A tyrosine, set among aliphatic side chains with histidines and glutamates nearby, marks the binding site on the target, a hemerythrin-like domain-containing protein from Pseudomonadota. The starting design, an 89-residue minibinder, lays its third helix along this largely helical surface. All structures and binding effects described here are computed predictions, not laboratory measurements.

Target sequence: MVQDIQSRSTHIADRPGAVEITLMLARLTGILRIHLALEDEILYPALRKSSHPRTAEIGERAWREMGGLADVFLDFVDRWKRADVLLAQQARFRSESAEVFTALAQRIDMEHREIYPLAEQIAATRAA

Starting binder sequence: MSEKKEKKQEKVYKFVKKRVKKLIKKYLGGEDDEDFEEELLEEIDEALKKFRKKTEIPDESPEELNLLFRINVLKFLSDEIKKFIFDIS

Computed backbone of the complex, before any changes:
Amino acid sequence: MVQDIQSRSTHIADRPGAVEITLMLARLTGILRIHLALEDEILYPALRKSSHPRTAEIGERAWREMGGLADVFLDFVDRWKRADVLLAQQARFRSESAEVFTALAQRIDMEHREIYPLAEQIAATRAA
Amino acid sequence: MSEKKEKKQEKVYKFVKKRVKKLIKKYLGGEDDEDFEEELLEEIDEALKKFRKKTEIPDESPEELNLLFRINVLKFLSDEIKKFIFDIS
Repeated sequence: MVQDIQSRSTHIADRPGAVEITLMLARLTGILRIHLALEDEILYPALRKSSHPRTAEIGERAWREMGGLADVFLDFVDRWKRADVLLAQQARFRSESAEVFTALAQRIDMEHREIYPLAEQIAATRAA
Repeated sequence: MSEKKEKKQEKVYKFVKKRVKKLIKKYLGGEDDEDFEEELLEEIDEALKKFRKKTEIPDESPEELNLLFRINVLKFLSDEIKKFIFDIS
């Protein structure tokens, strides 16, 4: 019942275990693409159209930085999409994934602290 | 100072989460759902309609409420992404 990628990557005993991780990376990619699409269509346009210049600047910067992180993530997934490669180079996979996943987590934490509250203020402003 | 606004935002988050949680966990658990994106977008729209009928935010336009709901889907998705990568409990 262990469901997270990092725990499964600690020791990969066989090819079926490696295949499962590649499938989890594919699911992560799919949900990240949906997350990015919602951000690009709704969230960042709302921030960038704000009449408050600081909010618009924050939105523009955050949008560009997420694009760069997305590129790094996709390159990482492409490198590790084969179960035989992953099984053969487990230590390298763990090291590279730790860097990429830490960057994703740090980005998500920043969005929760700074981006989403700004966007919620925009959504709630006319109700006041 | 913002205690009432924070309680309102928490209600929206819990409402959105309740509506989308099953779909997202089904997808991440590997249950095949070829229409996941369409189903998620439909569930967001349905949640918006239901929340408007029960709303505690009566003066917001549909566009602003749509933004608020989408923000809360993003917050829940990002929480689930982190759990899928890490076990944080």

Each round is compared with the parent sequence, the best design up to that point. In round 1, the F84Y and F86Q form is predicted to perform on a par with the starting design. On binder helix 3, Tyr84 loses target Ile5 but keeps Met24 and Leu28, and hydrogen bonds to Arg27 and the Met24 backbone. Binder Gln86 leaves target Gln6, Phe101 and Ala105, while binder Ile88 reaches Met24 and Phe101. Gains may offset losses, and neither substitution is kept.

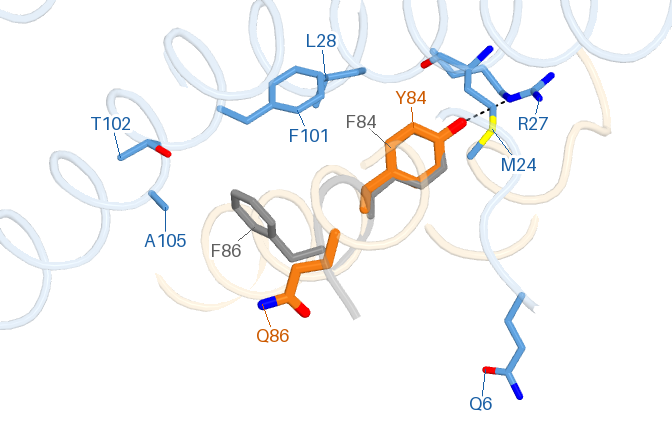
F84Y and F86Q near target Met24, Arg27 and Phe101, with old side chains gray, new ones orange and target residues blue. The close-ups each come from a single predicted structure, whose polar contacts are dashed; only those that persist from model to model count as bonds in the text.

In round 2, the modeled complex suggests that L28I loosens binding relative to the parent sequence. This helix 1 side chain moves from target Ile31 to Gly30 and Ile34. Its nonpolar character is unchanged, so the cost may lie in its shape.

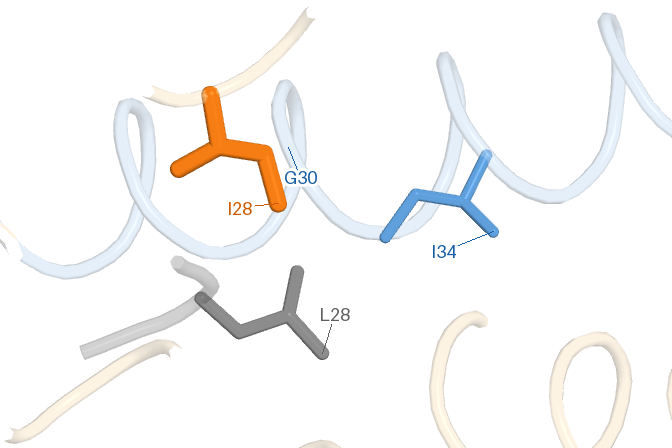
L28I beside target Gly30 and Ile34, with the old binder laid onto the new pose.

For predicted binding, S78E in round 3 is detrimental. Binder Ser78, midway along helix 3, touches target Ile108 and hydrogen bonds to His112. Glutamate hydrogen bonds to target His35, His112 and Tyr116, but brings its charge close to Glu39 and Glu111. Repulsion and added bulk plausibly outweigh the new bonds.

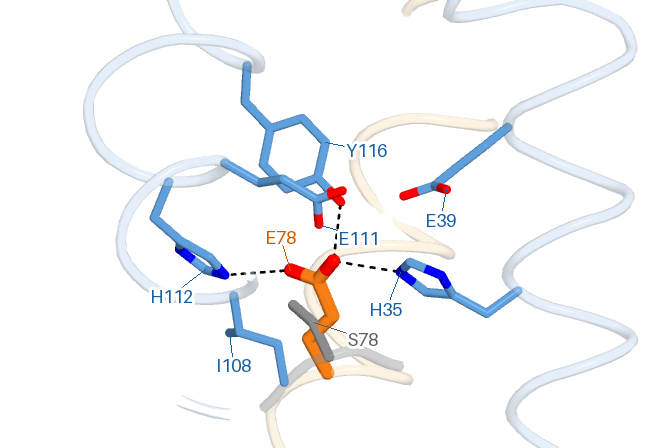
S78E among target His35, Glu39, Glu111, His112 and Tyr116.

After S78V in round 4, the binder is expected to lose affinity relative to the parent sequence. Valine rests against target His35, Ile108 and His112 but lacks the serine hydroxyl, and binder Asp79 now bonds to His112. Since an uncharged replacement also does worse, space here may be limited.

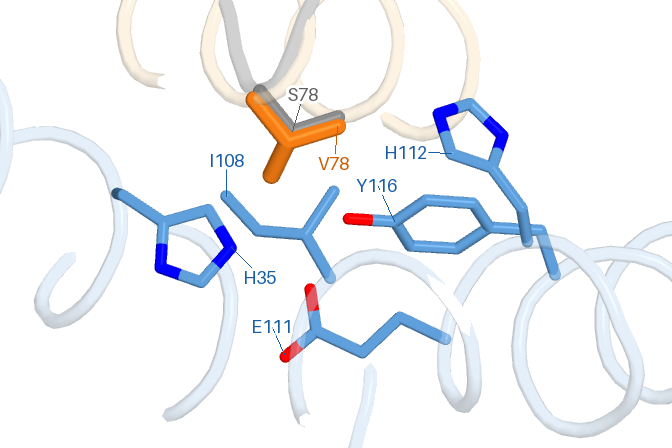
S78V beside target His35, Ile108 and His112.

In round 5, the binder bearing L68E is predicted to engage the target less tightly than the parent sequence does. Leu68, early in binder helix 3, lies against target Ala123, which glutamate only grazes. Nearby binder Leu67 and Ile71 also lose target Ile42 and Tyr116, respectively. A carboxylate is probably a poor partner for the alanine methyl group.

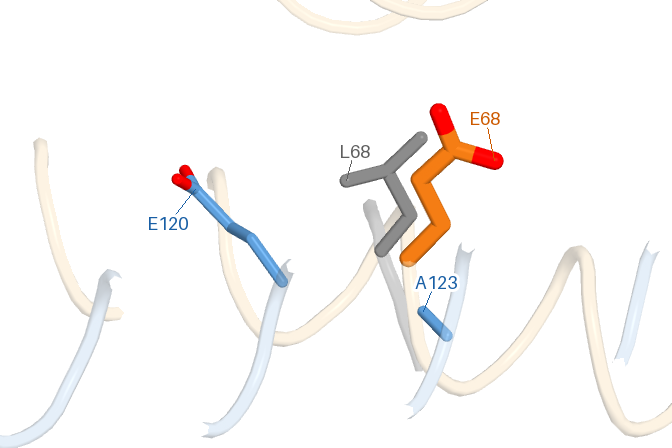
L68E near target Glu120 and Ala123.

In round 6, the L28Y variant's modeled binding falls far below that of the parent sequence. Tyrosine gives up target Ile31 for Arg27 and Gly30, hydrogen bonding to the Arg27 backbone. The binder shifts, and its helix 3 loses contacts with target Leu38 and Ile42. Together with L28I, this suggests that leucine's shape suits the position.

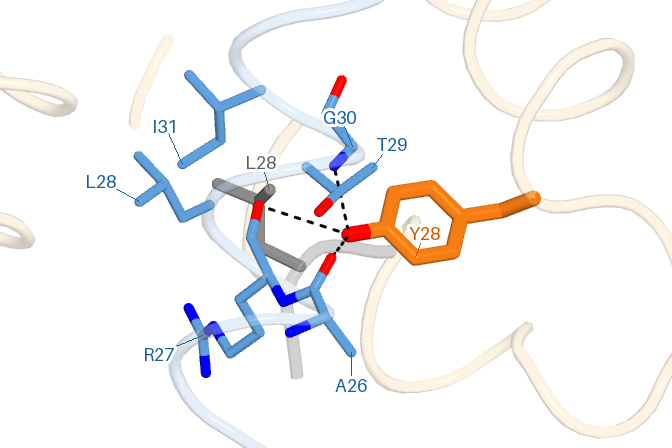
L28Y near target Arg27, Gly30 and Ile31, with the old binder laid onto the new pose.

In round 7, the K75R and S78G form is predicted to perform better against the target than the parent sequence. Binder Arg75 retains the lysine's contacts with target His112 and Tyr116 and its salt bridge to Glu120, and adds a backbone hydrogen bond to His112. Binder Gly78 gives up the serine hydrogen bond and only brushes target His35, Ile108 and His112. Removing this side chain may let the helix settle, consistent with the cost of glutamate and valine, although neither substitution is tested alone. Both enter the parent sequence.

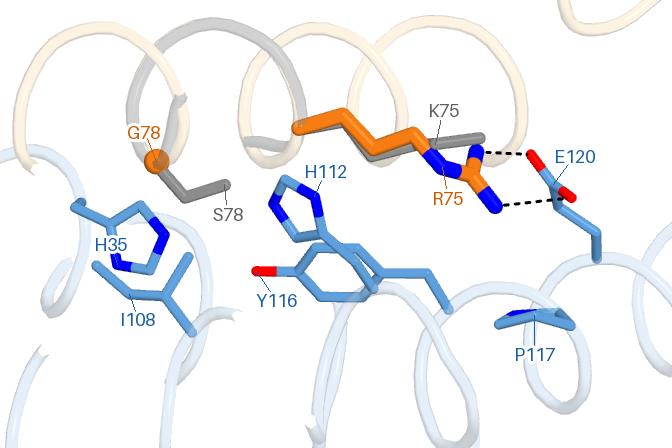
K75R and S78G with target His35, Ile108, His112, Tyr116 and Glu120.

In round 8, the modeled complex suggests that R70W greatly loosens binding versus the new parent sequence. Arg70 on binder helix 3 leans on target Ile42, and tryptophan reaches Leu38 as well. However, the binder moves, and its Phe36 and Glu37 leave target Ile34. The rigid indole may be harder to accommodate than a flexible arginine.

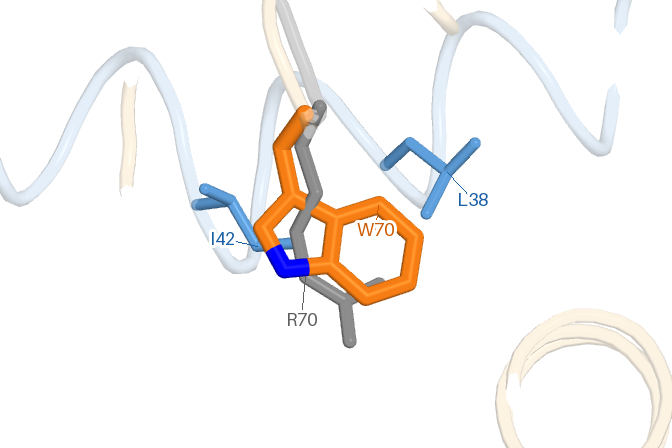
R70W beside target Leu38 and Ile42.

As far as computed binding goes, F84E in round 9 is detrimental. Binder Phe84 contacts target Ile5, Met24, Arg27 and Leu28 and shares a backbone hydrogen bond with Ile5. Glutamate gains target Ile31 and a salt bridge to Arg27, but loses Ile5 and Met24. The ion pair apparently does not repay the loss of aromatic packing.

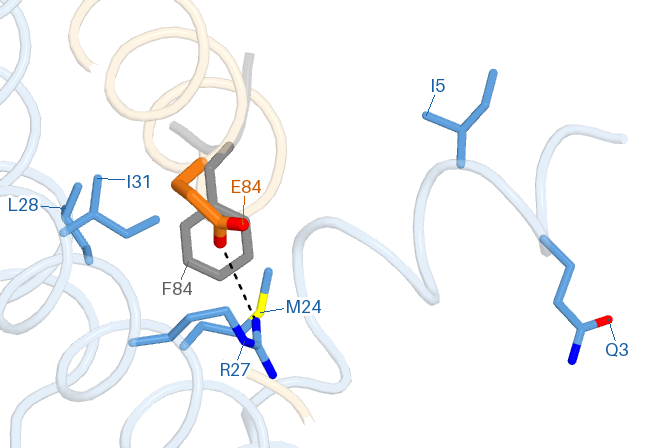
F84E among target Ile5, Met24, Arg27, Leu28 and Ile31.

After D33N and F69L in round 10, the binder shows a predicted loss in affinity relative to the parent sequence. Neither binder position, 33 in a loop or 69 in helix 3, touches the target consistently before or after. Binder Phe36 loses target Ile34 while binder Leu41 gains it. The contacts do not explain the result.

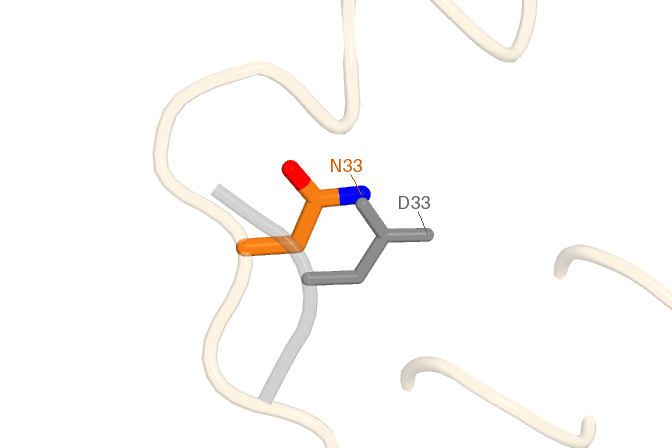
D33N, with no target residue close enough to be drawn.

In round 11, the binder bearing I81Q is modeled to hold the target less tightly than the parent sequence does. Ile81 on binder helix 3 sits among target Ile31, Leu32, His35 and Ile108. Glutamine hydrogen bonds to His35 but loses Leu32, and binder Leu77 loses Ile31 and His35. Burying an amide in this mostly nonpolar patch likely costs more than the bond returns.

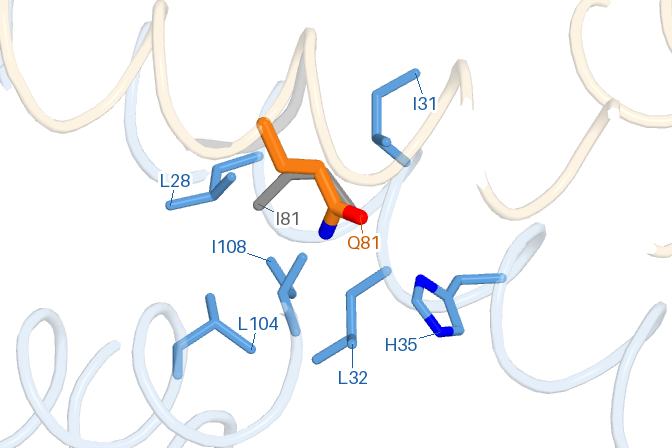
I81Q among target Ile31, Leu32, His35 and Ile108.

In round 12, the I85Y variant underperforms the parent sequence in predicted binding. Ile85, late in binder helix 3, spans target Leu28 and Phe101. Tyrosine keeps Phe101 but leaves Leu28, reaching out to hydrogen bond with target Ser97 and the Ala98 backbone. A compact aliphatic group seems to fit this spot better.

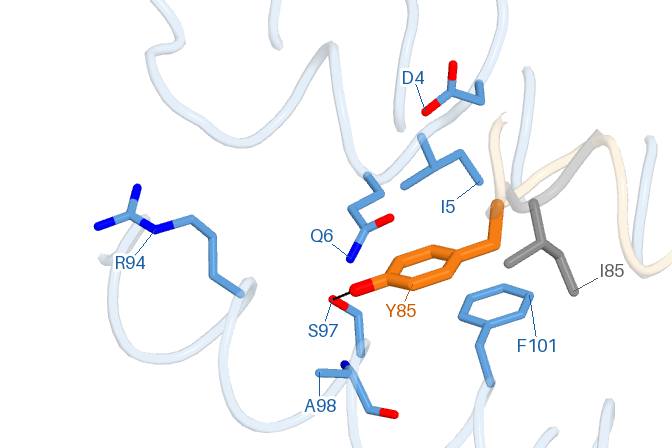
I85Y near target Ile5, Gln6, Ser97, Ala98 and Phe101.

In round 13, the R75K and F84V form is computed to perform worse than the parent sequence. Binder Lys75 makes the same contacts as arginine, whereas binder Val84 keeps only target Leu28, losing Ile5, Met24 and Arg27. The missing ring is the likelier cause, in line with F84E, but the paired change does not establish this.

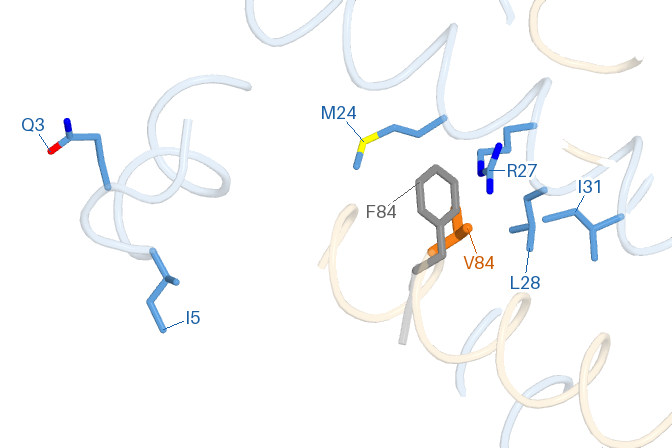
F84V near target Ile5, Met24, Arg27 and Leu28.

In round 14, the modeled complex suggests that L67F greatly tightens binding versus the parent sequence. Leu67, early in binder helix 3, touches only target Ala123, while phenylalanine also reaches Ile42, Leu43, Ala46 and Ala119. The ring appears to fill a nonpolar hollow between target helices, where the small alanines leave room.

The binder also repositions. Its Arg19 forms a salt bridge with target Glu41, and its Leu23 meets target Ile34 and Ala37, as its Phe36 and Glu37 leave Ile34. Those helix 2 contacts also disappear with R70W, so their loss alone seems not to decide the outcome. L67F is carried forward.

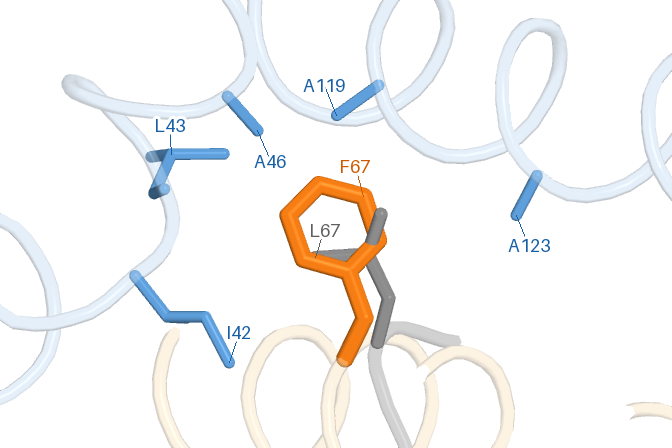
L67F among target Ile42, Leu43, Ala46, Ala119 and Ala123.

For predicted binding, T55I in round 15 is neutral. This binder loop position makes no lasting target contact as threonine or isoleucine, so the added nonpolar surface presumably finds no partner. The parent sequence stays unchanged.

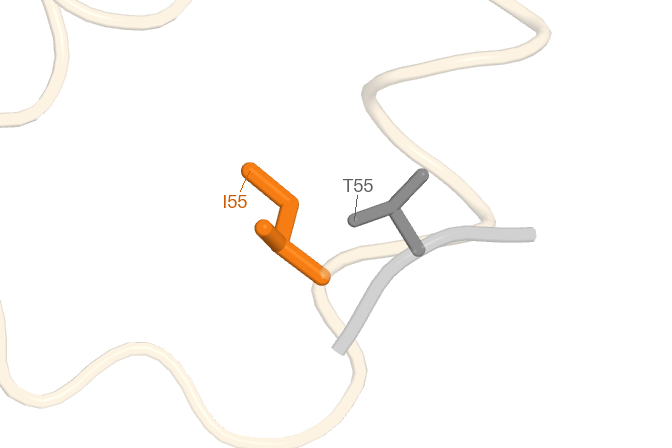
T55I, with no target residue near enough to be shown.

After D59G and I71V in round 16, the binder is expected to show roughly the affinity of the parent sequence. Binder loop position 59 has no stable target contact in either form. On helix 3, Val71 keeps target Tyr116 and Glu120 but loses Ala119, while binder Pro58 gains target Ala124. The shorter side chain appears tolerated in this pairing, and neither substitution is kept.

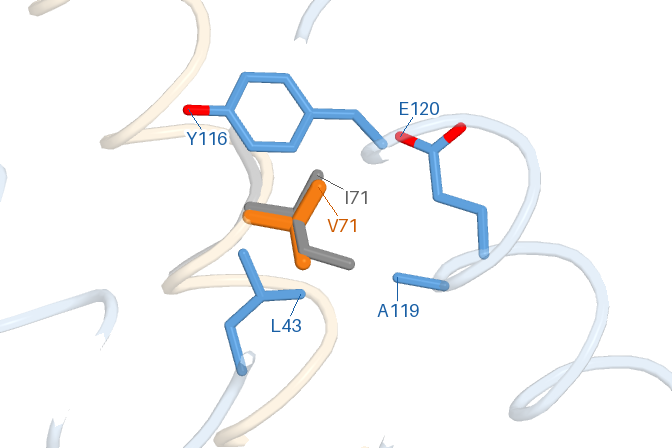
I71V beside target Leu43, Tyr116, Ala119 and Glu120.

The best design overall comes from round 14. It carries L67F, K75R and S78G, is predicted to bind far better than the starting design, and has a confidently modeled interface.

Final binder sequence: MSEKKEKKQEKVYKFVKKRVKKLIKKYLGGEDDEDFEEELLEEIDEALKKFRKKTEIPDESPEELNFLFRINVLRFLGDEIKKFIFDIS

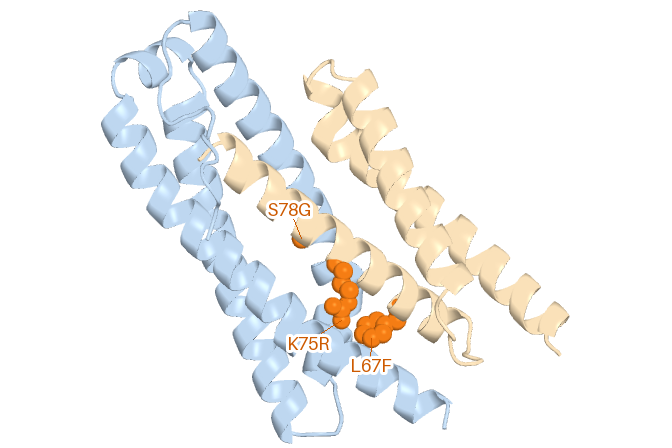
The whole final complex, with the target pale blue, the binder pale orange and the side chains that differ from the start as orange spheres.

The predictions favor a binder whose third helix presents a continuous nonpolar stripe to this target. At one end, they favor phenylalanine at binder position 67, between target Ile42, Ala46 and Ala119, with leucine at binder position 68 against Ala123. Binder Ile71 and Leu74 cover target Tyr116, although position 74 is untested. Toward the other end, they favor isoleucine at binder positions 81 and 85 and an aromatic ring at 84, facing the patch formed by target Leu28, Ile31, Phe101 and Ile108. In the middle, they favor glycine at binder position 78 paired with arginine at 75, whose charge complements target Glu120. On binder helix 1, leucine is the preferred residue of those tried at position 28.

The predictions disfavor larger or acidic side chains at binder position 78, as well as tyrosine at 28 or 85 and tryptophan at 70. They also disfavor trading nonpolar packing for a carboxylate or amide at binder positions 68, 81 and 84, even where a hydrogen bond or salt bridge forms in return.